Side-chain recognition between a minibinder and a pyridoxamine 5'-phosphate oxidase family protein

Target, a pyridoxamine 5'-phosphate oxidase family protein from Actinomycetota: MATWRAFEEEAPELAAEVKRRFLAHETHVLATLRRDGSPRVSGSEVAFHGPDLTFGSMPDARKADDLRRDGRCAIHAHPSDGDAKIAGVAEELTDPAARAAAGAEPEGEDYAFRLELTDAVLTTVDQERQLLIVRLWRPGRGVHVTERA

Starting minibinder, 73 residues: MSFLEEFKEKLPDDYKFEKKGNKTIIKLGKIELEFDQDLSEAMAVYRAISTLSAFDIKIGDFDFKEFFDFISN

Backbone model:
Amino acid sequence: MATWRAFEEEAPELAAEVKRRFLAHETHVLATLRRDGSPRVSGSEVAFHGPDLTFGSMPDARKADDLRRDGRCAIHAHPSDGDAKIAGVAEELTDPAARAAAGAEPEGEDYAFRLELTDAVLTTVDQERQLLIVRLWRPGRGVHVTERA
Amino acid sequence: MSFLEEFKEKLPDDYKFEKKGNKTIIKLGKIELEFDQDLSEAMAVYRAISTLSAFDIKIGDFDFKEFFDFISN
Repeated sequence: MATWRAFEEEAPELAAEVKRRFLAHETHVLATLRRDGSPRVSGSEVAFHGPDLTFGSMPDARKADDLRRDGRCAIHAHPSDGDAKIAGVAEELTDPAARAAAGAEPEGEDYAFRLELTDAVLTTVDQERQLLIVRLWRPGRGVHVTERA
Repeated sequence: MSFLEEFKEKLPDDYKFEKKGNKTIIKLGKIELEFDQDLSEAMAVYRAISTLSAFDIKIGDFDFKEFFDFISN
């Protein structure tokens, strides 16, 4: 697993393209695990603070309960000229200094998380060749590019 | 063969694609994913595979993580 900064250092061009898509819209799609192991899909905003990608949750949100039980998650950027997805394990930030560093109220009631990334994917369309271009990053493995019909 | 065609070939009896207003629904056996966005079938399936690949979810012998690796490698 890696921080957002490690992603940027290992794959600067891909990280910039993924970040641009997350910054283009306010709300993105978060997937978490329910107690019974089925997926939950909900809206989430993301933020970039220091080395971290962070996101918050309302105090009563079921996604926060999901993440406390099993931190595995995926976030898809709002659809645009392609599809950007990040995945990993959410770490809850409870220390006031850590919350403040992540842009949350230090002693607020909202939940704050940072994402420890396991992968990032950017999928775009090459219109001339009618192909999907899939760019996959995993920590310590660099960027793998695949073309699919 | 497109990834969508490969997906349908491997999971023919458990897959259903639906639209409901501005929402897109993918059903995969007992799993139902509802996206609050009007997505093409290919994009909806891709998002479902990508989403489920983050978890250790299988339908019969079909492994979403393995299939995502296949289409991403």

The site lay mostly on the target's β-strands. It mixed nonpolar residues (Val29, Ala31, Leu33, Pro39, Val41, Val121, Val134) with polar and charged ones (Arg72, His76, Asp83, Lys85, Thr123, Thr146, Arg148), and included a loop bearing His78 and Pro79. All structures and binding effects here were computed, and experiments might show otherwise.

Each variant made one swap in the incumbent, the best design up to that point, and was ranked against it. The first incumbent was the starting design, which could not be placed on the target with confidence.

1. With S72V, in the binder's third helix, affinity was predicted to increase. The binder now took a defined position, with Val72 resting against target Val134 and forming a backbone hydrogen bond to target Thr146. Valine offers nonpolar surface that serine lacks, which probably helped seat this end of the helix. The variant became the incumbent.

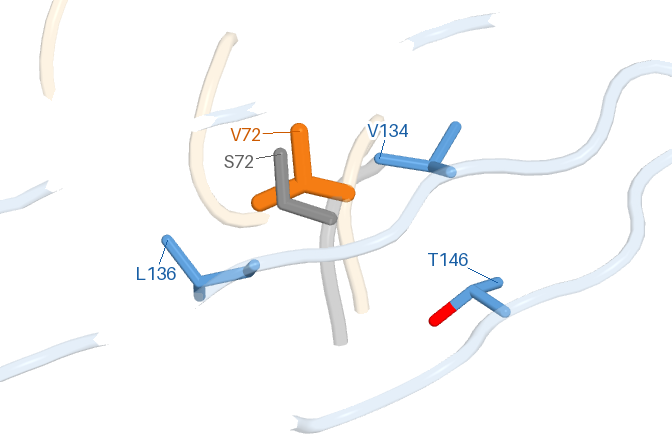
S72V beside target Val134, Leu136 and Thr146, with the old side chain in gray, the new one in orange and target residues in blue. Only one of the repeated predictions is pictured each time, with dashes for its possible hydrogen bonds; some don't hold up in repeat predictions, and the text doesn't count them.

2. Variant L33K, in the binder's third strand, was classed by prediction as strongly affinity-lowering. Binder Leu33 had lain against target Pro39, whereas with lysine no reliable binding position emerged. A proline ring suits a hydrocarbon partner and could presumably do little to compensate a charge stripped of water. Leucine was retained.

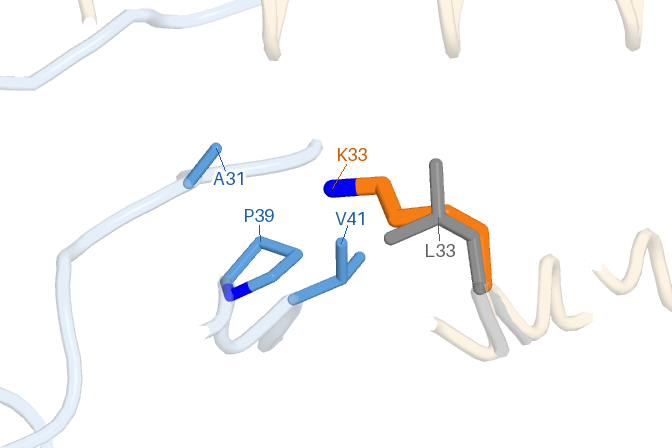
L33K, superimposed on the earlier design's pose, with target Ala31, Pro39 and Val41.

3. Carrying F70K in the third helix, the modelled complex appeared more stable than the incumbent's. Both residues made a backbone hydrogen bond to target Arg148, so the local contact did not explain the gain. Elsewhere, binder Phe3, Tyr46 and Thr51 gained contacts while Phe35 and Met43 lost some. Lysine may simply have suited a position where the ring had no target surface to cover. The swap was carried forward.

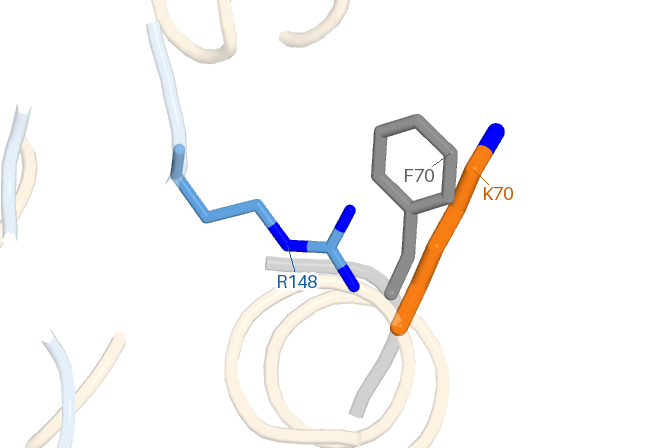
F70K with target Arg148.

4. The predicted outcome of F68Y, also in the third helix, was a greatly destabilized complex. Binder Phe68 had packed against target Val121, but tyrosine only grazed that residue and target Lys85. Binder Ser50 and Val72 also lost backbone hydrogen bonds, although Ile71 gained one. The added hydroxyl needs both room and a polar partner, and may have displaced the ring. The incumbent stood.

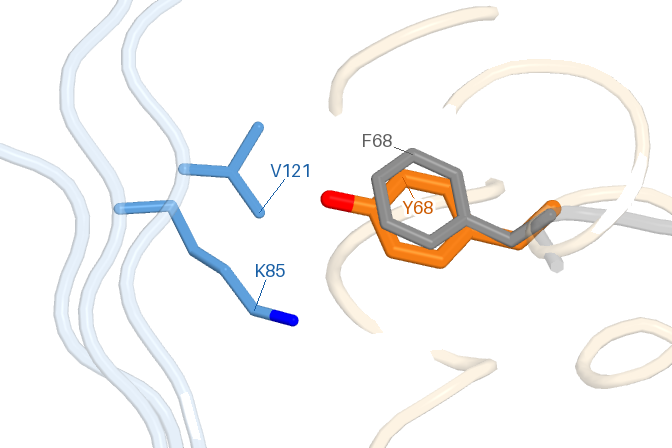
F68Y with target Lys85 and Val121.

5. With I71Q, in the same helix, affinity was expected to fall sharply. Isoleucine's backbone hydrogen bond to target Arg148 gave way to one from the glutamine side chain. Salt bridges appeared elsewhere, but binder Lys70 and Asn73 lost their bonds to target Arg148 and Arg138, respectively. A polar residue here perhaps unsettled the end of the helix, and the swap was dropped.

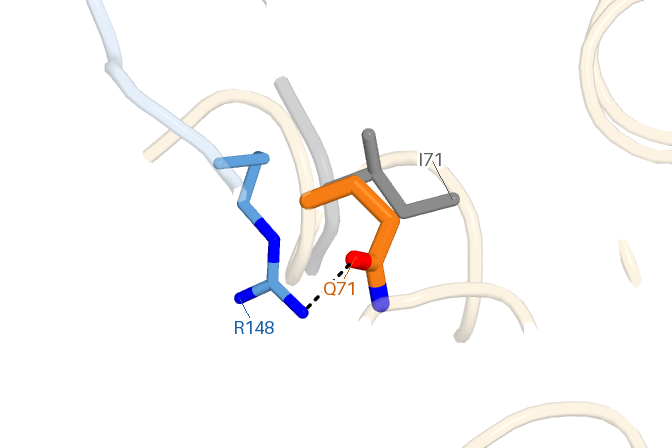
I71Q with target Arg148.

6. Variant D56W, in a binder loop, was predicted to be strongly affinity-lowering. Aspartate had formed a salt bridge with target Arg72, while tryptophan found no lasting partner on the target. Contacts gained by binder Phe35 and Gln37 came with losses at Phe3 and Tyr46. The likely cost was the exchange of a complementary charge for bulk that went unused. Aspartate stayed.

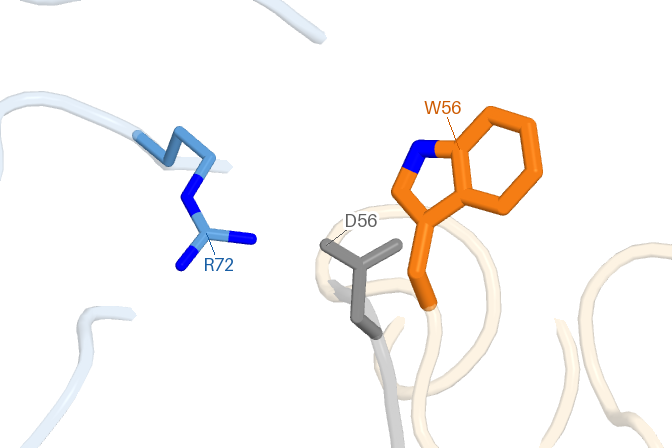
D56W with target Arg72.

7. With F3D in the first helix, the computed complex looked far less stable than the incumbent's. Binder Phe3 had leaned on target Leu132 and shared a main-chain hydrogen bond with target Ala149. Aspartate replaced both with a salt bridge to target Arg148. Ion pairs compete with water, and this one apparently could not repay the loss of nonpolar packing. The variant was set aside.

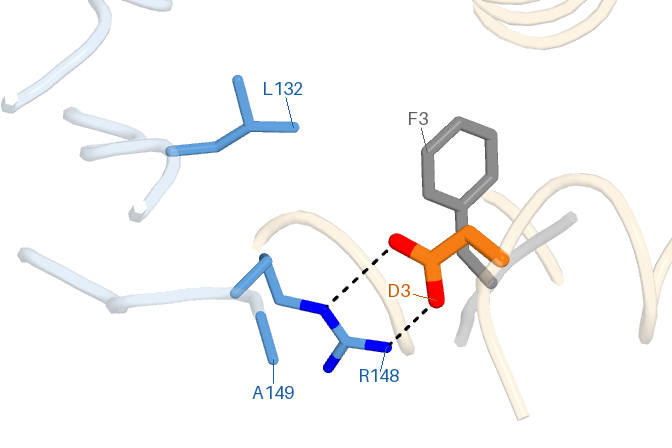
F3D with target Leu132, Arg148 and Ala149.

8. The modelled effect of R47Q, in the second helix, was to destabilize the complex. Arginine had lain along target Pro79 and Asp83, forming a salt bridge with the latter. Glutamine touched target His76 and Asp83 and hydrogen-bonded to the aspartate, but no longer reached the proline. A shorter, neutral side chain seemed a poorer match for this acidic spot, and arginine was kept.

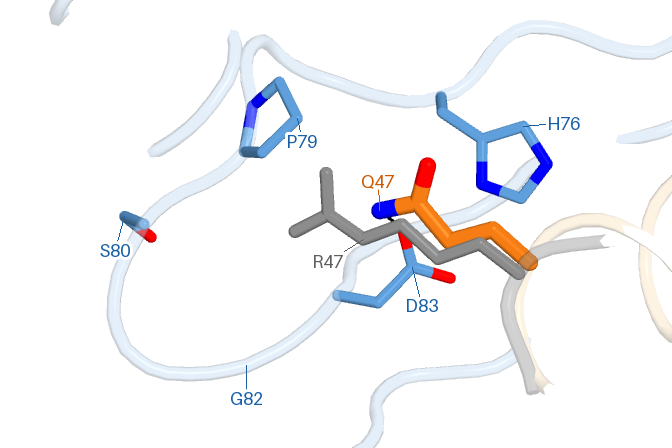
R47Q with target His76, Pro79, Ser80, Gly82 and Asp83.

9. With S50K, also in the second helix, predicted affinity decreased steeply. Binder Ser50 had made a backbone hydrogen bond to target Lys85, whereas the lysine variant could not be positioned reliably at all. A long side chain may have crowded the interface, with repulsion from target Lys85 a possible further penalty. The incumbent was unchanged.

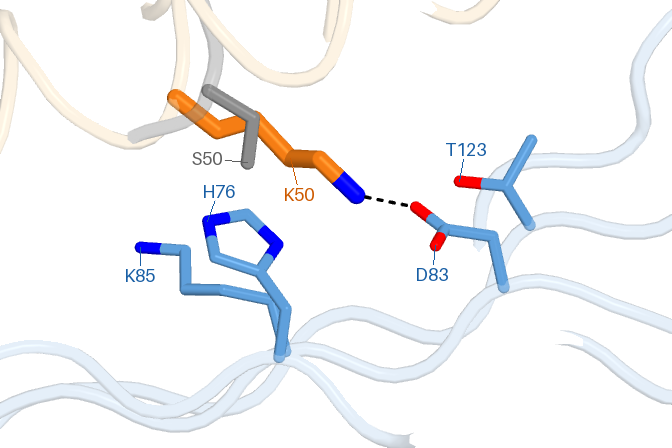
S50K with target His76, Asp83, Lys85 and Thr123.

10. Variant V72Y, in the third helix, was computed to be strongly affinity-lowering. Like valine in the incumbent, tyrosine contacted target Val134 and Leu136, but the backbone hydrogen bond to target Thr146 disappeared. Binder Phe3 and Tyr46 also came away from target Leu132. The larger ring probably reached the same patch only by shifting the binder. Valine remained.

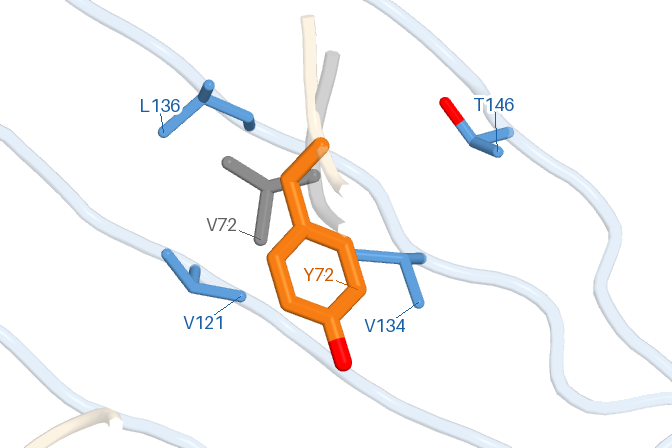
V72Y with target Val121, Val134, Leu136 and Thr146.

11. Carrying T51I in the second helix, the predicted complex appeared far more stable than the incumbent's. Threonine had hydrogen-bonded to target His76, while isoleucine packed against both that ring and target Ala31. Binder Phe35 regained target Val29 and Val41, and binder Gln37 bonded to target His78, although binder Phe3 and Tyr46 gave up contacts. Covering this largely nonpolar surface seemed worth more than the hydrogen bond. The variant became the incumbent.

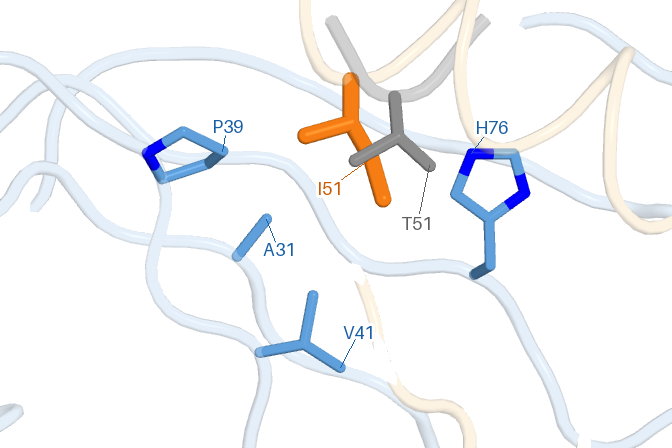
T51I with target Ala31, Pro39, Val41 and His76.

12. The computed outcome of E34K, in the third strand, was a much less stable complex. Glutamate had only brushed target Val41, and lysine made no persistent contact, so the contacts offered little explanation. The charge reversal might have disturbed the binder's own fold or its approach to a site bearing several basic residues. Glutamate was retained.

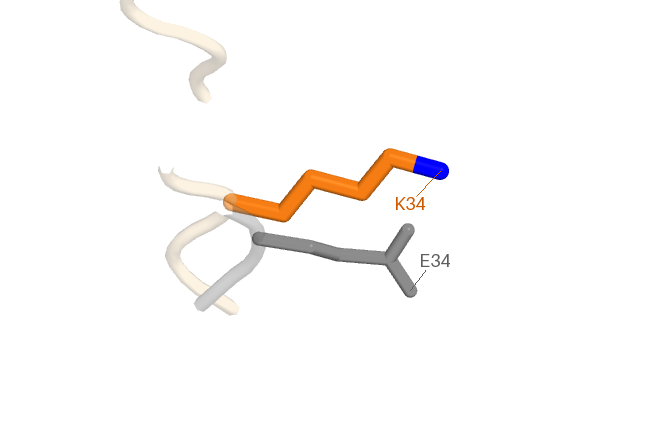
E34K, with no target residue near enough to be drawn.

13. With F55L, in the second helix, affinity was expected to stay about level. Binder Phe55 had covered target Ala31, Thr32, Leu33, Pro39, Arg72 and Cys73. Leucine kept all but the cysteine and lost a backbone hydrogen bond to target Arg72. Meanwhile binder Asp56 paired with that arginine and binder Ile57 met target Leu33 and Pro39, which may have compensated. The incumbent kept its place.

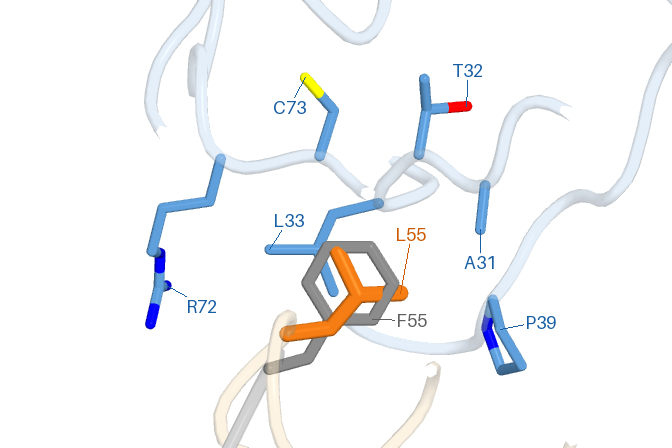
F55L with target Ala31, Thr32, Leu33, Pro39, Arg72 and Cys73.

14. Variant V72S, which restored the starting residue in the third helix, was modelled as strongly affinity-lowering. Serine preserved the backbone hydrogen bond to target Thr146 but lost valine's packing against target Val121 and Val134. Because the bond survived, the comparison pointed to nonpolar contact as valine's main contribution. The reversal was not adopted.

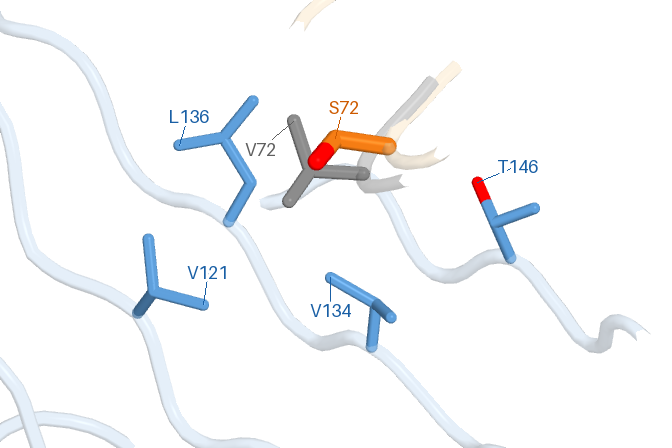
V72S with target Val121, Val134, Leu136 and Thr146.

15. Bearing S50M in the second helix, the modelled complex appeared less stable than the incumbent's. Serine, which by now hydrogen-bonded to target His76, gave way to a methionine lying against target His76, Lys85 and Val121. Among other shifts, binder Tyr46 left target Asp83 and binder Val72 left target Val121. As with lysine, a long side chain here seemed to intrude on the surrounding interface. Serine stayed.

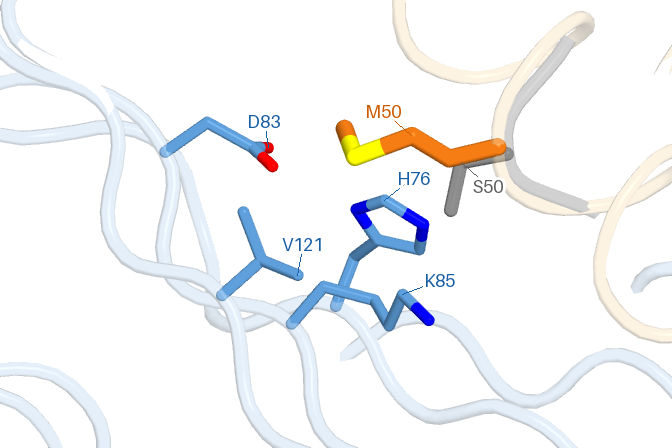
S50M with target His76, Asp83, Lys85 and Val121.

16. The predicted effect of Y46Q, in the same helix, was a large destabilization. Tyrosine had rested on target Asp83 and hydrogen-bonded to target Thr123, whereas glutamine scarcely reached the threonine. An amide can form hydrogen bonds too, but it probably lacked the reach and broad face of the phenol ring. The swap was dropped.

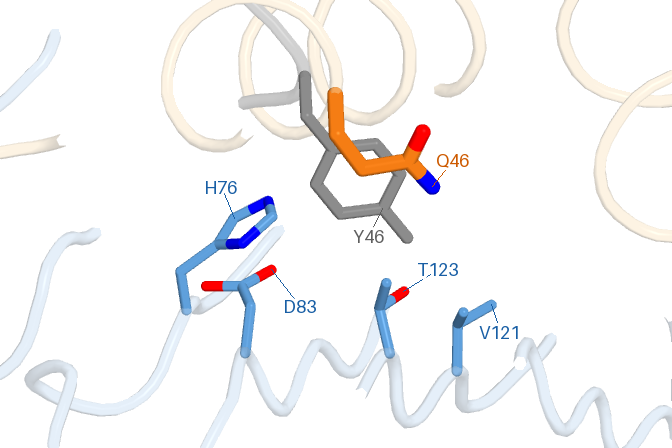
Y46Q with target His76, Asp83, Val121 and Thr123.

17. With F55I, again in the second helix, affinity was predicted to drop sharply. Isoleucine held target Ala31, Leu33, Pro39 and Cys73 but lost phenylalanine's contacts with target Thr32 and Arg72. Binder Leu33 and Phe35 also lost their packing on the target. Since leucine, of the same size, had been tolerated, shape was the likelier cause: branching next to the backbone may have displaced the binder's third strand. Phenylalanine remained.

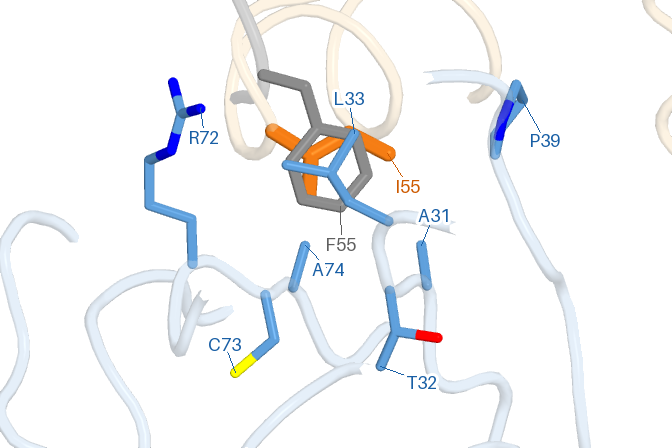
F55I with target Ala31, Thr32, Leu33, Pro39, Arg72, Cys73 and Ala74.

18. Variant I71V, in the third helix, was predicted to be roughly affinity-preserving. In the incumbent, isoleucine only skimmed target Val134, Thr146 and Arg148, while valine made a backbone hydrogen bond to that arginine. Taken with the glutamine variant, this suggested that nonpolar character mattered more here than exact size. The incumbent stood.

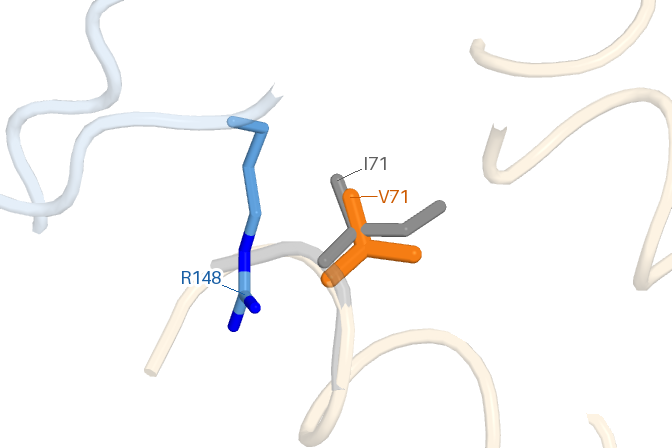
I71V with target Arg148.

The best design overall carried S72V, F70K and T51I, and its predicted binding ranked far above that of the start.

Final sequence: MSFLEEFKEKLPDDYKFEKKGNKTIIKLGKIELEFDQDLSEAMAVYRAISILSAFDIKIGDFDFKEFFDKIVN

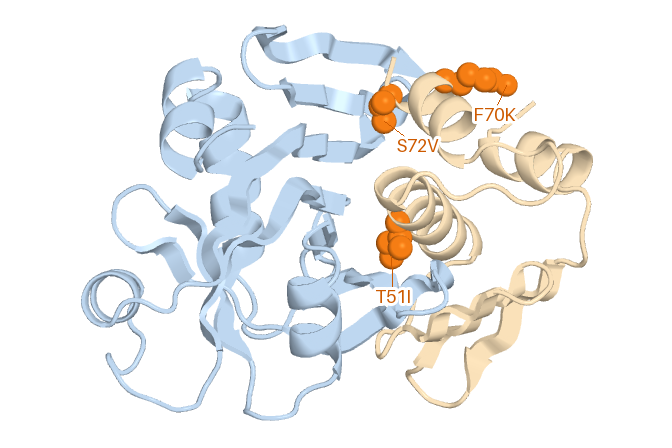
The whole final complex, with the target in pale blue, the binder in pale orange and the side chains that differ from the start as orange spheres.

Against this target, the predictions favored nonpolar cover for two patches. Around target Val29, Ala31, Pro39 and Val41, it came from binder Leu33, Phe35, Ile51 and either phenylalanine or leucine at position 55. At target Val121 and Val134, it came from binder Phe68 and a compact Val72, supported by backbone hydrogen bonds to target Thr146 and Arg148.

For the polar part of the site, they favored binder Tyr46 reaching target Thr123, binder Arg47 pairing with target Asp83, and a small binder Ser50 beside target His76. Elsewhere on the binder they preferred Phe3, Glu34, Asp56, Lys70 and isoleucine or valine at 71, although the final contacts accounted less well for these choices.

The changes to avoid, by prediction, were charge in place of nonpolar contact at binder positions 3 and 33, tyrosine at 68 or 72, isoleucine at 55, long side chains at 50, glutamine at 46, 47 or 71, lysine at 34 and tryptophan at 56. A new hydrogen bond or salt bridge did not generally make up for lost, well-fitted packing.